Client: The target is a nonstructural protein from Dulem virus 197: MTIFAIYDLKAKKFVSYYVVDNTADFIRSIVSLVNSGKEENNLVKYSDEFELYKIGVIDSIDGSISALHELVGLLSDFRGAVAHV

The starting antibody Fv, numbered sequentially along each chain, is: VH: QVQLQQSGAELVRPGTSVKMSCKAAGYSLTGYEIGWIKQRPGHGLEWIGDIDIRSGKTNYNEKFKVKATLTADTSSVTAYMQLSSLTSEDSAIYYCTRSLAIGFAYWGQGTLVTVSA VL: DIVMTQSPSSLAMSVGQKVTLSCKSSQSVYSPQEQINYLAWYQQKPGQSPKMLVYFANFQNSGVPDRFIGSGSGTDFTLTISSVQAEDLADYFCQQNLNGRSTFGAGTKLELK

The two are predicted to dock like this:
């Protein structure tokens, strides 16, 4: 399992955490959110002020957690159509 | 929007060193990685390495580990690359990029380095 | 190092034709844990910096025309331009960044007839 977090560039702190089985499905959900037009959500309204990080991996066998600090991109980087497979 | 502004073209002699800069502008983007890419005509694109501006942590392509030295200044949000012991094979355009898990989404305009006797 | 092989090296096409560019990696660039292919496609027009068209093999980058479609998995990847336009004259590069150690293909030069 992979642990993702959203970093708020203005507040200079992490504000949301997600534990996901399928990163591709999670990225699709981020793309859908950012392109939703739901401007009441600050992640949509201010998408260029938030970063998506991969911050850890959970071993599915023994439950151990390995730390990471990998920038995936700005939320605004996910504006665009997902190409058909 | 993120913008990367690179230092101007360099005309230098063989055996010398050159240092170029890449300044990030836009939102507060402290703590992200800057990648460096070499492009020569007929040789395509070569990744040199990355530097995290906040921590100074580097990741080098082994091919360039001796040739290139990556440094950063966190306060000015500027990455630097120094090339040492220059030869004609070092004549190229050098790009800085924002290095992300999705790839190199943002590119500077490039710095032309010409090594000439 | 993961070697990226692009084909063809150059291609001449008429406006409106469908273009298919190939990129093959010497090792899989697929992460089974993440279910992600770490492959991007770039366009470089003469005298310009590269621009990212596609990331994670099949995700279209922001601001990229719909005609640019990335596909493939593992070691075999394709960039399709469904109807080539005059402004698509450029070099096209694939790139892998599995484990943060990027390598590029040699590129495909797209020319107009």
């Amino acid at each position: 399992m992979t642990i993702f977090a959203i970093y708020d560039l203005k507040a200079k702190k992490f504000v949301s955490y997600y534990v996901v089985d399928n990163t591709a499905d999670f990225i699709r959900s981020i793309v859908s959110l950012v392109n939703s037009g739901k401007e009441e959500n600050n992640l949509v309204k201010y998408s260029d002020e938030f970063e998506l990080y991969k911050i850890g991996v959970i071993d599915s066998i023994d439950g151990s957690i390995s730390a990471l600090h990998e920038l995936v991109g700005l939320l605004s980087d996910f504006r665009g159509a997902v190409a058909h497979v | 929007q993120v913008q990367l502004q690179q230092s101007g073209a360099e005309l230098v002699r063989p055996g010398t060193s050159v240092k170029m800069s890449c300044k990030a502008a836009g939102y507060s983007l402290t703590g992200y990685e800057i990648g460096w890419i070499k492009q020569r005509p007929g040789h395509g694109l070569e990744w040199i390495g990355d530097i995290d501006i906040r921590s100074g942590k580097t990741n080098y392509n082994e091919k360039f580990k001796v040739k290139a030295t990556l440094t950063a200044d966190t306060s000015s949000v500027t990455a630097y690359m120094q090339l040492s012991s220059l030869t004609s094979e070092d004549s190229a355009i050098y790009y800085c990029t924002r290095s992300l898990a999705i790839g190199f989404a943002y590119w500077g305009q490039g710095t032309l380095v010409t090594v000439s006797a | 190092d993961i070697v990226m092989t692009q084909s063809p090296s150059s291609l001449a096409m008429s406006v409106g034709q469908k273009v298919t560019l190939s990129c093959k990696s010497s090792q899989s660039v697929y992460s089974p844990q993440e279910q992600i292919n770490y492959l991007a496609w770039y366009q470089q027009k003469p005298g310009q910096s590269p621009k990212m068209l596609v990331y994670f093999a099949n995700f279209q980058n922001s601001g990229v025309p719909d005609r640019f479609i990335g596909s493939g998995s593992g070691t075999d990847f394709t960039l399709t331009i469904s109807s080539v336009q005059a402004e698509d004259l450029a070099d096209y590069f694939c790139q892998q960044n599995l484990n943060g150690r990027s390598t590029f293909g040699a590129g495909t030069k797209l020319e107009l007839k």

Consultant: Every structure and binding outcome here is a computed prediction, not a measurement.

Client: What would you expect from VH isoleucine 102 to valine? This CDR-H3 residue rests against the target's Asp77.

Consultant: Expect weaker binding than the starting design, which remains the best design so far. The mutant has no reliable modelled pose. Valine is shorter and may lose contact without offering the acid anything polar.

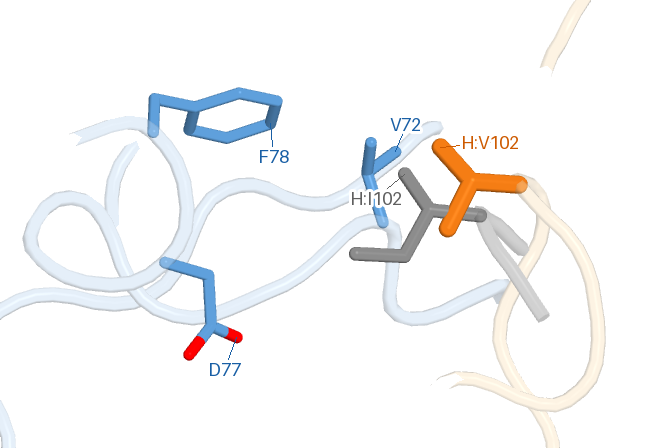
VH isoleucine 102 to valine near target Val72, Asp77 and Phe78, with the old side chain gray, the new one orange and the target blue. Throughout, dashed lines are the polar contacts of just the one model drawn; the text goes by what most predictions agree on, which may be fewer bonds.

Client: Does VH serine 28 to aspartate make the complex less stable? The serine, in CDR-H1, only grazes the target's Leu9.

Consultant: No, predicted stability is about the same, so the change is not kept. Asp28 forms a salt bridge with the target's Lys12, but water may compete for both charges.

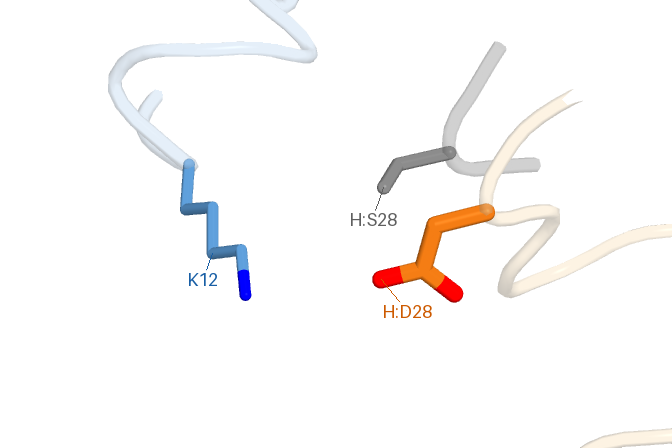
VH serine 28 to aspartate, with target Lys12.

Client: In VL, CDR-L1 Glu34 bonds through its backbone to the target's Thr23 and Ala24 and pairs with its Lys54. CDR-L2 Phe59 lies against the target's Ile27, Arg28 and Val31. Weaker or stronger: glutamate 34 to arginine with phenylalanine 59 to leucine?

Consultant: Much weaker in the prediction, with no dependable pose. Arginine could repel Lys54, and leucine could cover less of the helix. Either might be responsible.

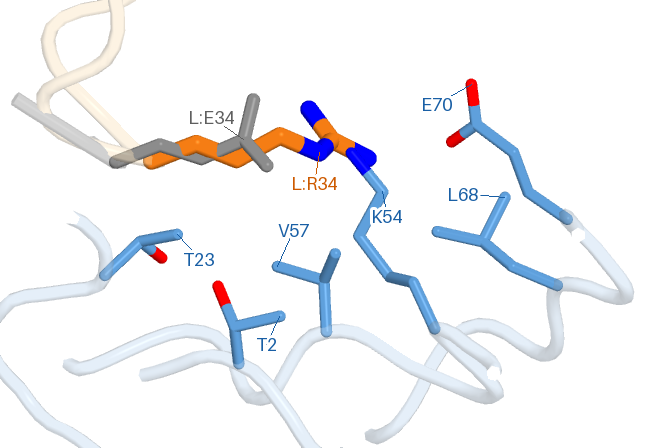
VL glutamate 34 to arginine, laid onto the earlier design's pose, near target Thr23, Lys54 and Glu70.

Client: Does VL glutamate 34 to aspartate, with VL phenylalanine 56 to tryptophan, leave binding intact? Phe56, in CDR-L2, brushes the target's Ile27 and Val72.

Consultant: No, predicted binding is badly impaired, and the pose is uncertain. Aspartate keeps the charge but may fall short of the target's Lys54, while tryptophan may crowd its neighbours.

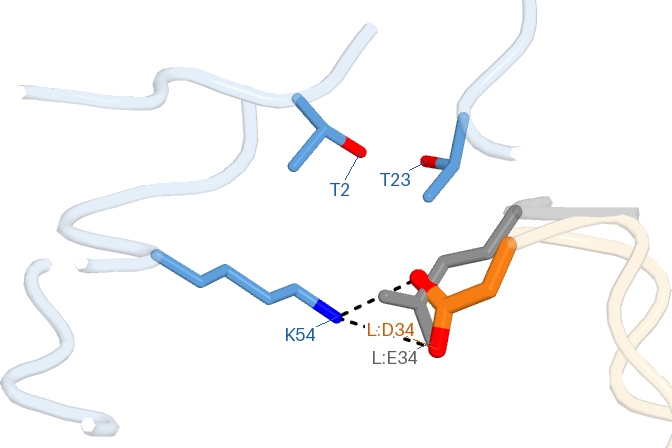
VL glutamate 34 to aspartate, with target Thr2, Thr23 and Lys54.

Client: VH Tyr106, in CDR-H3, leans on the target's Asp77 and hydrogen-bonds to it. Is tyrosine 106 to glycine predicted to be an improvement?

Consultant: No, roughly equal, so tyrosine stays. Glycine makes no lasting target contact, while VL Gln60 gains one with the target's Val82. The tyrosine seems dispensable in this design.

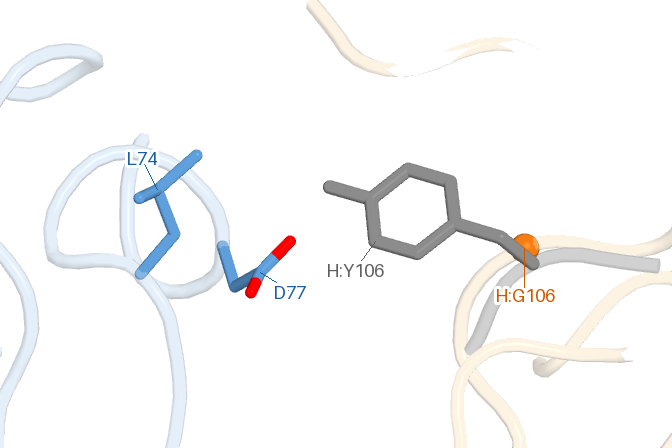
VH tyrosine 106 to glycine, with target Leu74 and Asp77.

Client: VL framework Tyr55 sits against the target's Phe78, and CDR-L2 Asn58 skims its Val82, Ala83 and Val85. Could tyrosine 55 to aspartate with asparagine 58 to glutamine boost binding?

Consultant: No, predicted binding drops sharply, and no convincing pose emerges. A small charged group is probably a poor partner for Phe78's ring, though this mutant cannot separate the two changes.

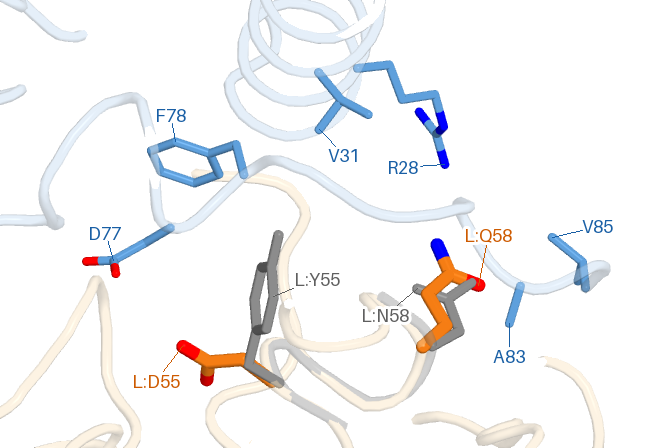
VL tyrosine 55 to aspartate and asparagine 58 to glutamine, laid onto the earlier design's pose, near target Arg28, Phe78 and Ala83.

Client: What would you expect from VL glutamine 35 to threonine with VL tyrosine 55 to asparagine? Gln35, in CDR-L1, touches and hydrogen-bonds to the target's Asn22.

Consultant: Expect far weaker binding, again without a trustworthy pose. Threonine may not reach Asn22, and asparagine, though neutral, offers the target's Phe78 no ring to lie against.

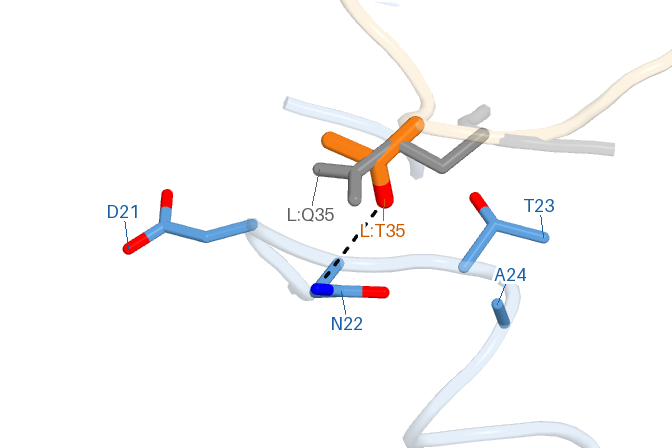
VL glutamine 35 to threonine, with target Asp21, Asn22, Thr23 and Ala24.

Client: VH Ile102 contacts the target's Asp77, and CDR-L2 Ser62 bonds to the backbone of its Arg79. Do VH isoleucine 102 to arginine and VL serine 62 to arginine make the complex less stable?

Consultant: No, it is predicted to be more stable, and this becomes the best design so far. Arg102 forms a salt bridge with Asp77 and hydrogen-bonds to the target's Val72 backbone. Arg62 bonds to the target's Ser76 backbone and lies along Ser76 and Asp77. Long, positive side chains seem to suit this acidic spot, though they share the credit. Elsewhere, VL Phe59 gains the target's Ala24, while VL Glu34 loses its bond there.

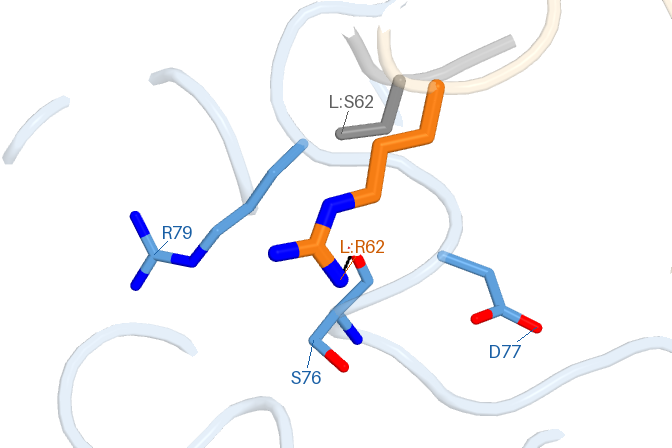
VL serine 62 to arginine, with target Ser76, Asp77 and Arg79.

Client: Weaker or stronger: VL glutamine 33 to asparagine, with VL arginine 62 to serine undoing that change? Gln33, in CDR-L1, hardly meets the target's Asp21.

Consultant: Weaker, by prediction. Asn33 is just as marginal, and Ser62 returns to the target's Arg79 backbone, giving up Ser76 and Asp77. That suggests Arg62 contributes, although the change at 33 could also matter.

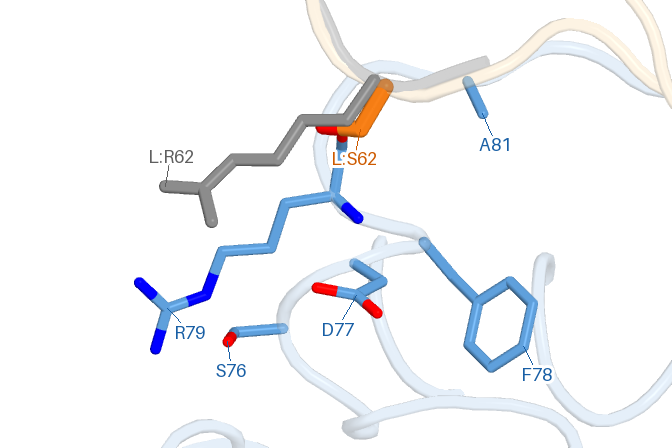
VL arginine 62 to serine, with target Ser76, Asp77 and Arg79.

Client: Does VH leucine 29 to isoleucine leave binding intact? This CDR-H1 leucine has no consistent target contact.

Consultant: Yes, predicted binding is essentially untouched, and leucine stays. Ile29 only brushes the target's Glu51, probably too lightly to matter.

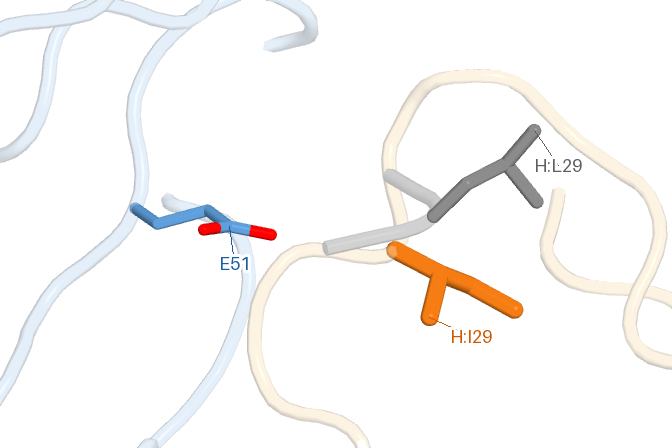
VH leucine 29 to isoleucine, with target Glu51.

Client: VH Ser55, in CDR-H2, makes no lasting target contact, while VL Gln60, in CDR-L2, shares a backbone hydrogen bond with the target's Val82. Would VH serine 55 to asparagine with VL glutamine 60 to leucine be an improvement?

Consultant: Yes, a predicted improvement, and both changes join the best design so far. Asn55 makes no steady contact either, and Leu60 only grazes the target's Ala81, Val82 and His84. Leucine may suit that partly nonpolar tail, but the contacts don't explain the gain.

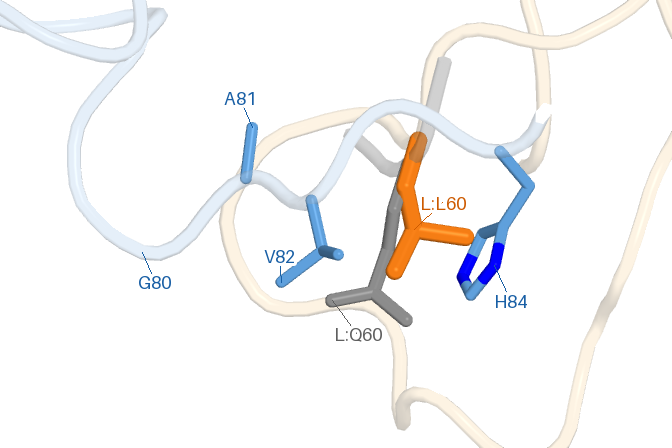
VL glutamine 60 to leucine, with target Ala81, Val82 and His84.

Client: In CDR-H3, Ala101 bonds backbone to backbone with the target's Leu71 and touches its Val72, while Arg102 engages Val72 and Asp77. Could VH alanine 101 to isoleucine with arginine 102 to glutamine boost binding?

Consultant: No, predicted binding falls a long way, with no reliable pose. Glutamine cannot make the salt bridge, and isoleucine may be too bulky against the strand.

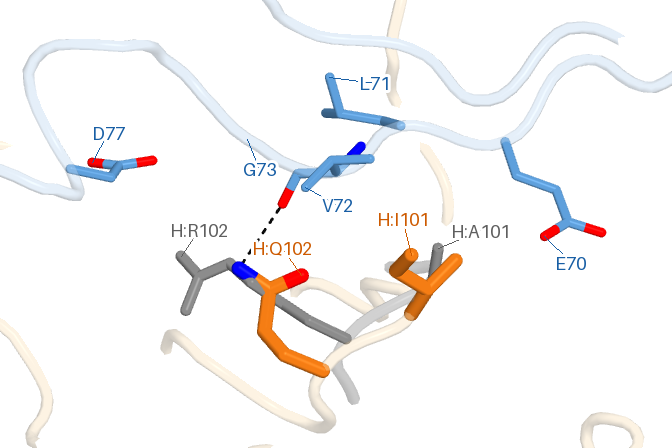
VH alanine 101 to isoleucine and arginine 102 to glutamine, with target Leu71, Val72 and Asp77.

Client: What would you expect from VH alanine 101 to valine with VH threonine 30 to tyrosine? Thr30, in CDR-H1, touches the target's Tyr7 and hydrogen-bonds to its Glu51 and Tyr53.

Consultant: Expect roughly unchanged binding, so neither is kept. Val101 preserves the backbone bond and fits against the target's Glu70, Leu71 and Val72, while Tyr30 retains only a backbone bond to Tyr53. Gains and losses may cancel, and position 101 seems to have room for modest growth.

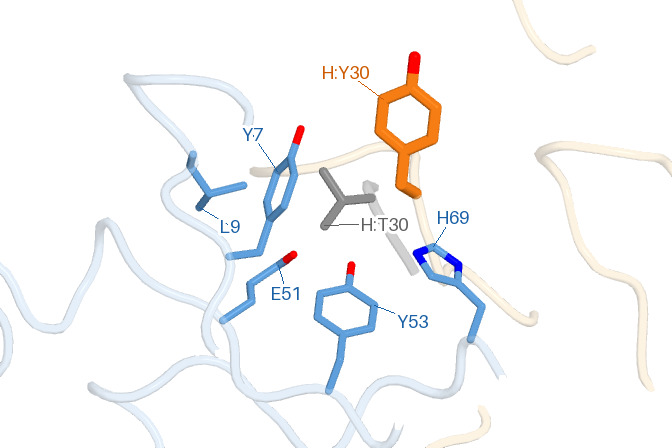
VH threonine 30 to tyrosine, with target Tyr7, Glu51 and Tyr53.

Client: VL Asn58 now hydrogen-bonds to the backbone of the target's His84. Does asparagine 58 to glutamine, alone, make the complex less stable?

Consultant: No, predicted stability rises, making this the best design so far. Gln58 only skims the target's Arg28, Ala83 and His84. However, VL Gln33 gains a bond to the target's Ile58 backbone, and VL Arg62 comes near its like-charged Arg79. The benefit may come from a shift in fit. It also points to Asp55 as the likelier problem in the earlier pairing.

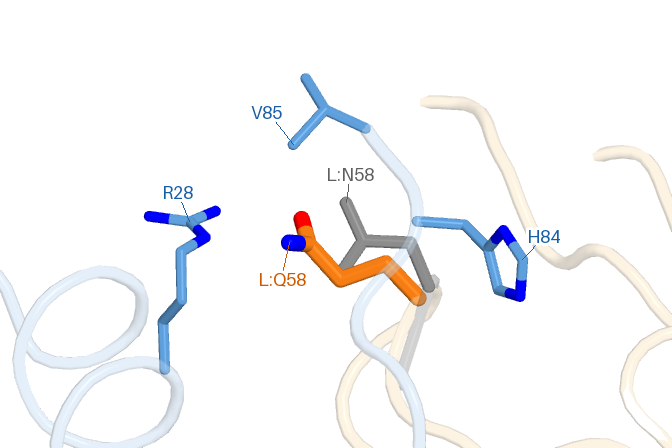
VL asparagine 58 to glutamine, with target Arg28, His84 and Val85.

Client: Weaker or stronger: VH serine 28 to arginine with VL arginine 62 to leucine? Ser28 brushes the target's Leu9 and Glu51. Arg62 bonds to its Ser76 backbone and touches Asp77, close to Arg79.

Consultant: Weaker, as modelled. Arg28 hardly reaches Leu9. Leu62 rests on Asp77 and Arg79 without the hydrogen bond, and VL Gln33 loses its bond too. Arg62's polar contacts may outweigh the nearby repulsion, though two changes leave that uncertain.

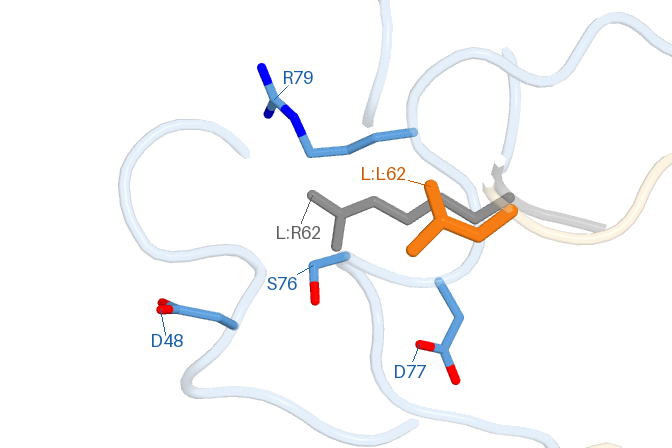
VL arginine 62 to leucine, with target Ser76, Asp77 and Arg79.

Client: VL Gln33 bonds to the target's Ile58 backbone, and VL Tyr55 still lies against its Phe78. Does glutamine 33 to lysine with tyrosine 55 to glutamate leave binding intact?

Consultant: No, predicted binding is severely impaired. Lys33 touches the target's Val57 and forms a salt bridge with its Asp59, but Glu55 scarcely meets Phe78. The lost ring contact probably costs more than the new pair supplies.

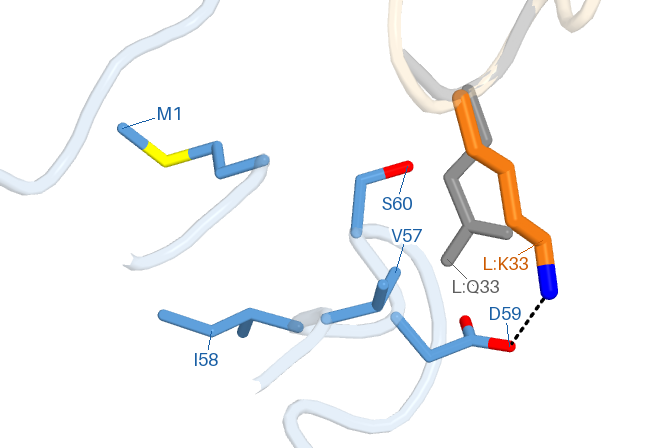
VL glutamine 33 to lysine, with target Val57, Ile58 and Asp59.

Client: Would VL tyrosine 55 to glutamate alone, at that same Phe78 contact, be an improvement?

Consultant: No, a large predicted step backward. Glu55 again only grazes Phe78, so this change suffices for the loss. Together with the aspartate and asparagine mutants, it suggests this hydrophobic spot needs a broad aromatic partner.

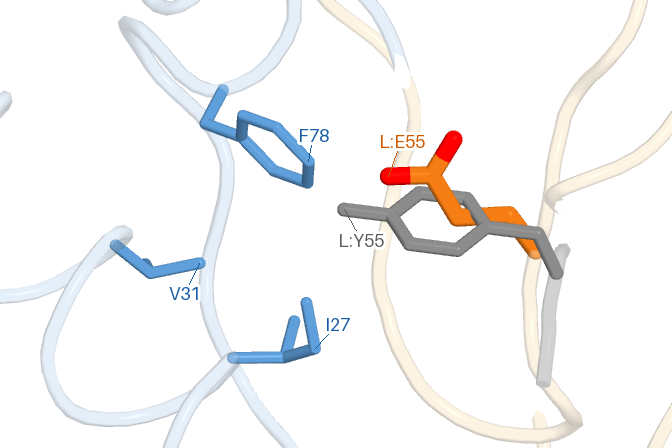
VL tyrosine 55 to glutamate, with target Ile27, Val31 and Phe78.

Client: VH Tyr106 still hydrogen-bonds to the target's Asp77. Could tyrosine 106 to asparagine boost binding?

Consultant: No, it is predicted to reduce binding. Asn106 holds no steady contact, and VL Gln33 loses its bond to the target's Ile58. Glycine was tolerated in the starting design, so losing the Asp77 bond is an incomplete explanation. The surrounding changes may matter.

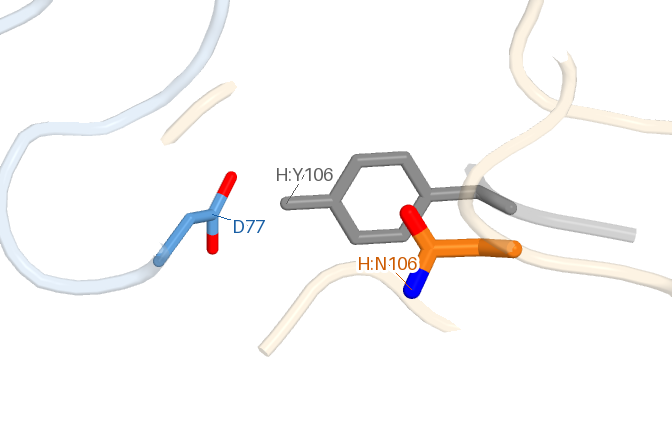
VH tyrosine 106 to asparagine, with target Asp77.

Client: Which design comes out best overall?

Consultant: The one with VH isoleucine 102 to arginine and serine 55 to asparagine, plus VL serine 62 to arginine, glutamine 60 to leucine and asparagine 58 to glutamine. It is predicted to bind far better than the start, with a confidently modelled interface.

Its sequence is: VH: QVQLQQSGAELVRPGTSVKMSCKAAGYSLTGYEIGWIKQRPGHGLEWIGDIDIRNGKTNYNEKFKVKATLTADTSSVTAYMQLSSLTSEDSAIYYCTRSLARGFAYWGQGTLVTVSA VL: DIVMTQSPSSLAMSVGQKVTLSCKSSQSVYSPQEQINYLAWYQQKPGQSPKMLVYFAQFLNRGVPDRFIGSGSGTDFTLTISSVQAEDLADYFCQQNLNGRSTFGAGTKLELK

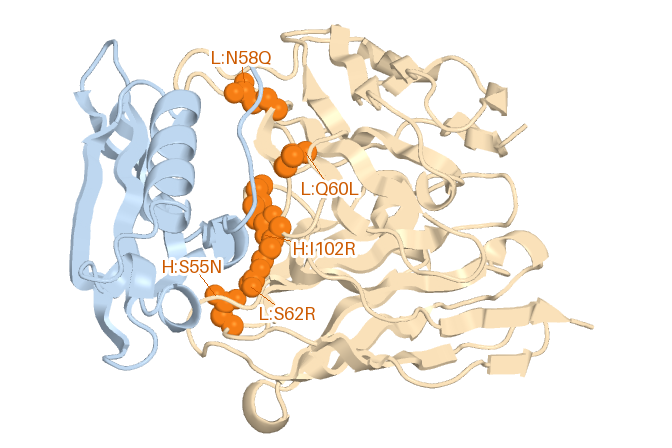
The whole final complex, with the target pale blue, the binder pale orange and the side chains that differ from the start as orange spheres.

Client: What does this target want from a binder?

Consultant: The predictions most clearly favor keeping aromatic VL Tyr55 against the target's Phe78. Nearby, VL Phe56 and Phe59 cover the helix around its Ile27. Around the target's Asp77, they favor long, positive hydrogen-bond donors at VH 102 and VL 62, with VH Tyr106 retained. A compact residue at VH 101 keeps the backbone bond to the target's Leu71, and VH Thr30 meets its Tyr7 and Tyr53.

In VL, they favor keeping Glu34 and Tyr38 facing the target's Lys54, and Gln35 at its Asn22, though none was changed alone. Gln58 and Leu60 are favored beside the target's tail, for less clear reasons.

They disfavor acidic or small polar residues at VL 55, and valine or probably glutamine at VH 102. An extra salt bridge at VH 28 or VL 33 is no sure gain, and is unlikely to make up for losing the aromatic contact.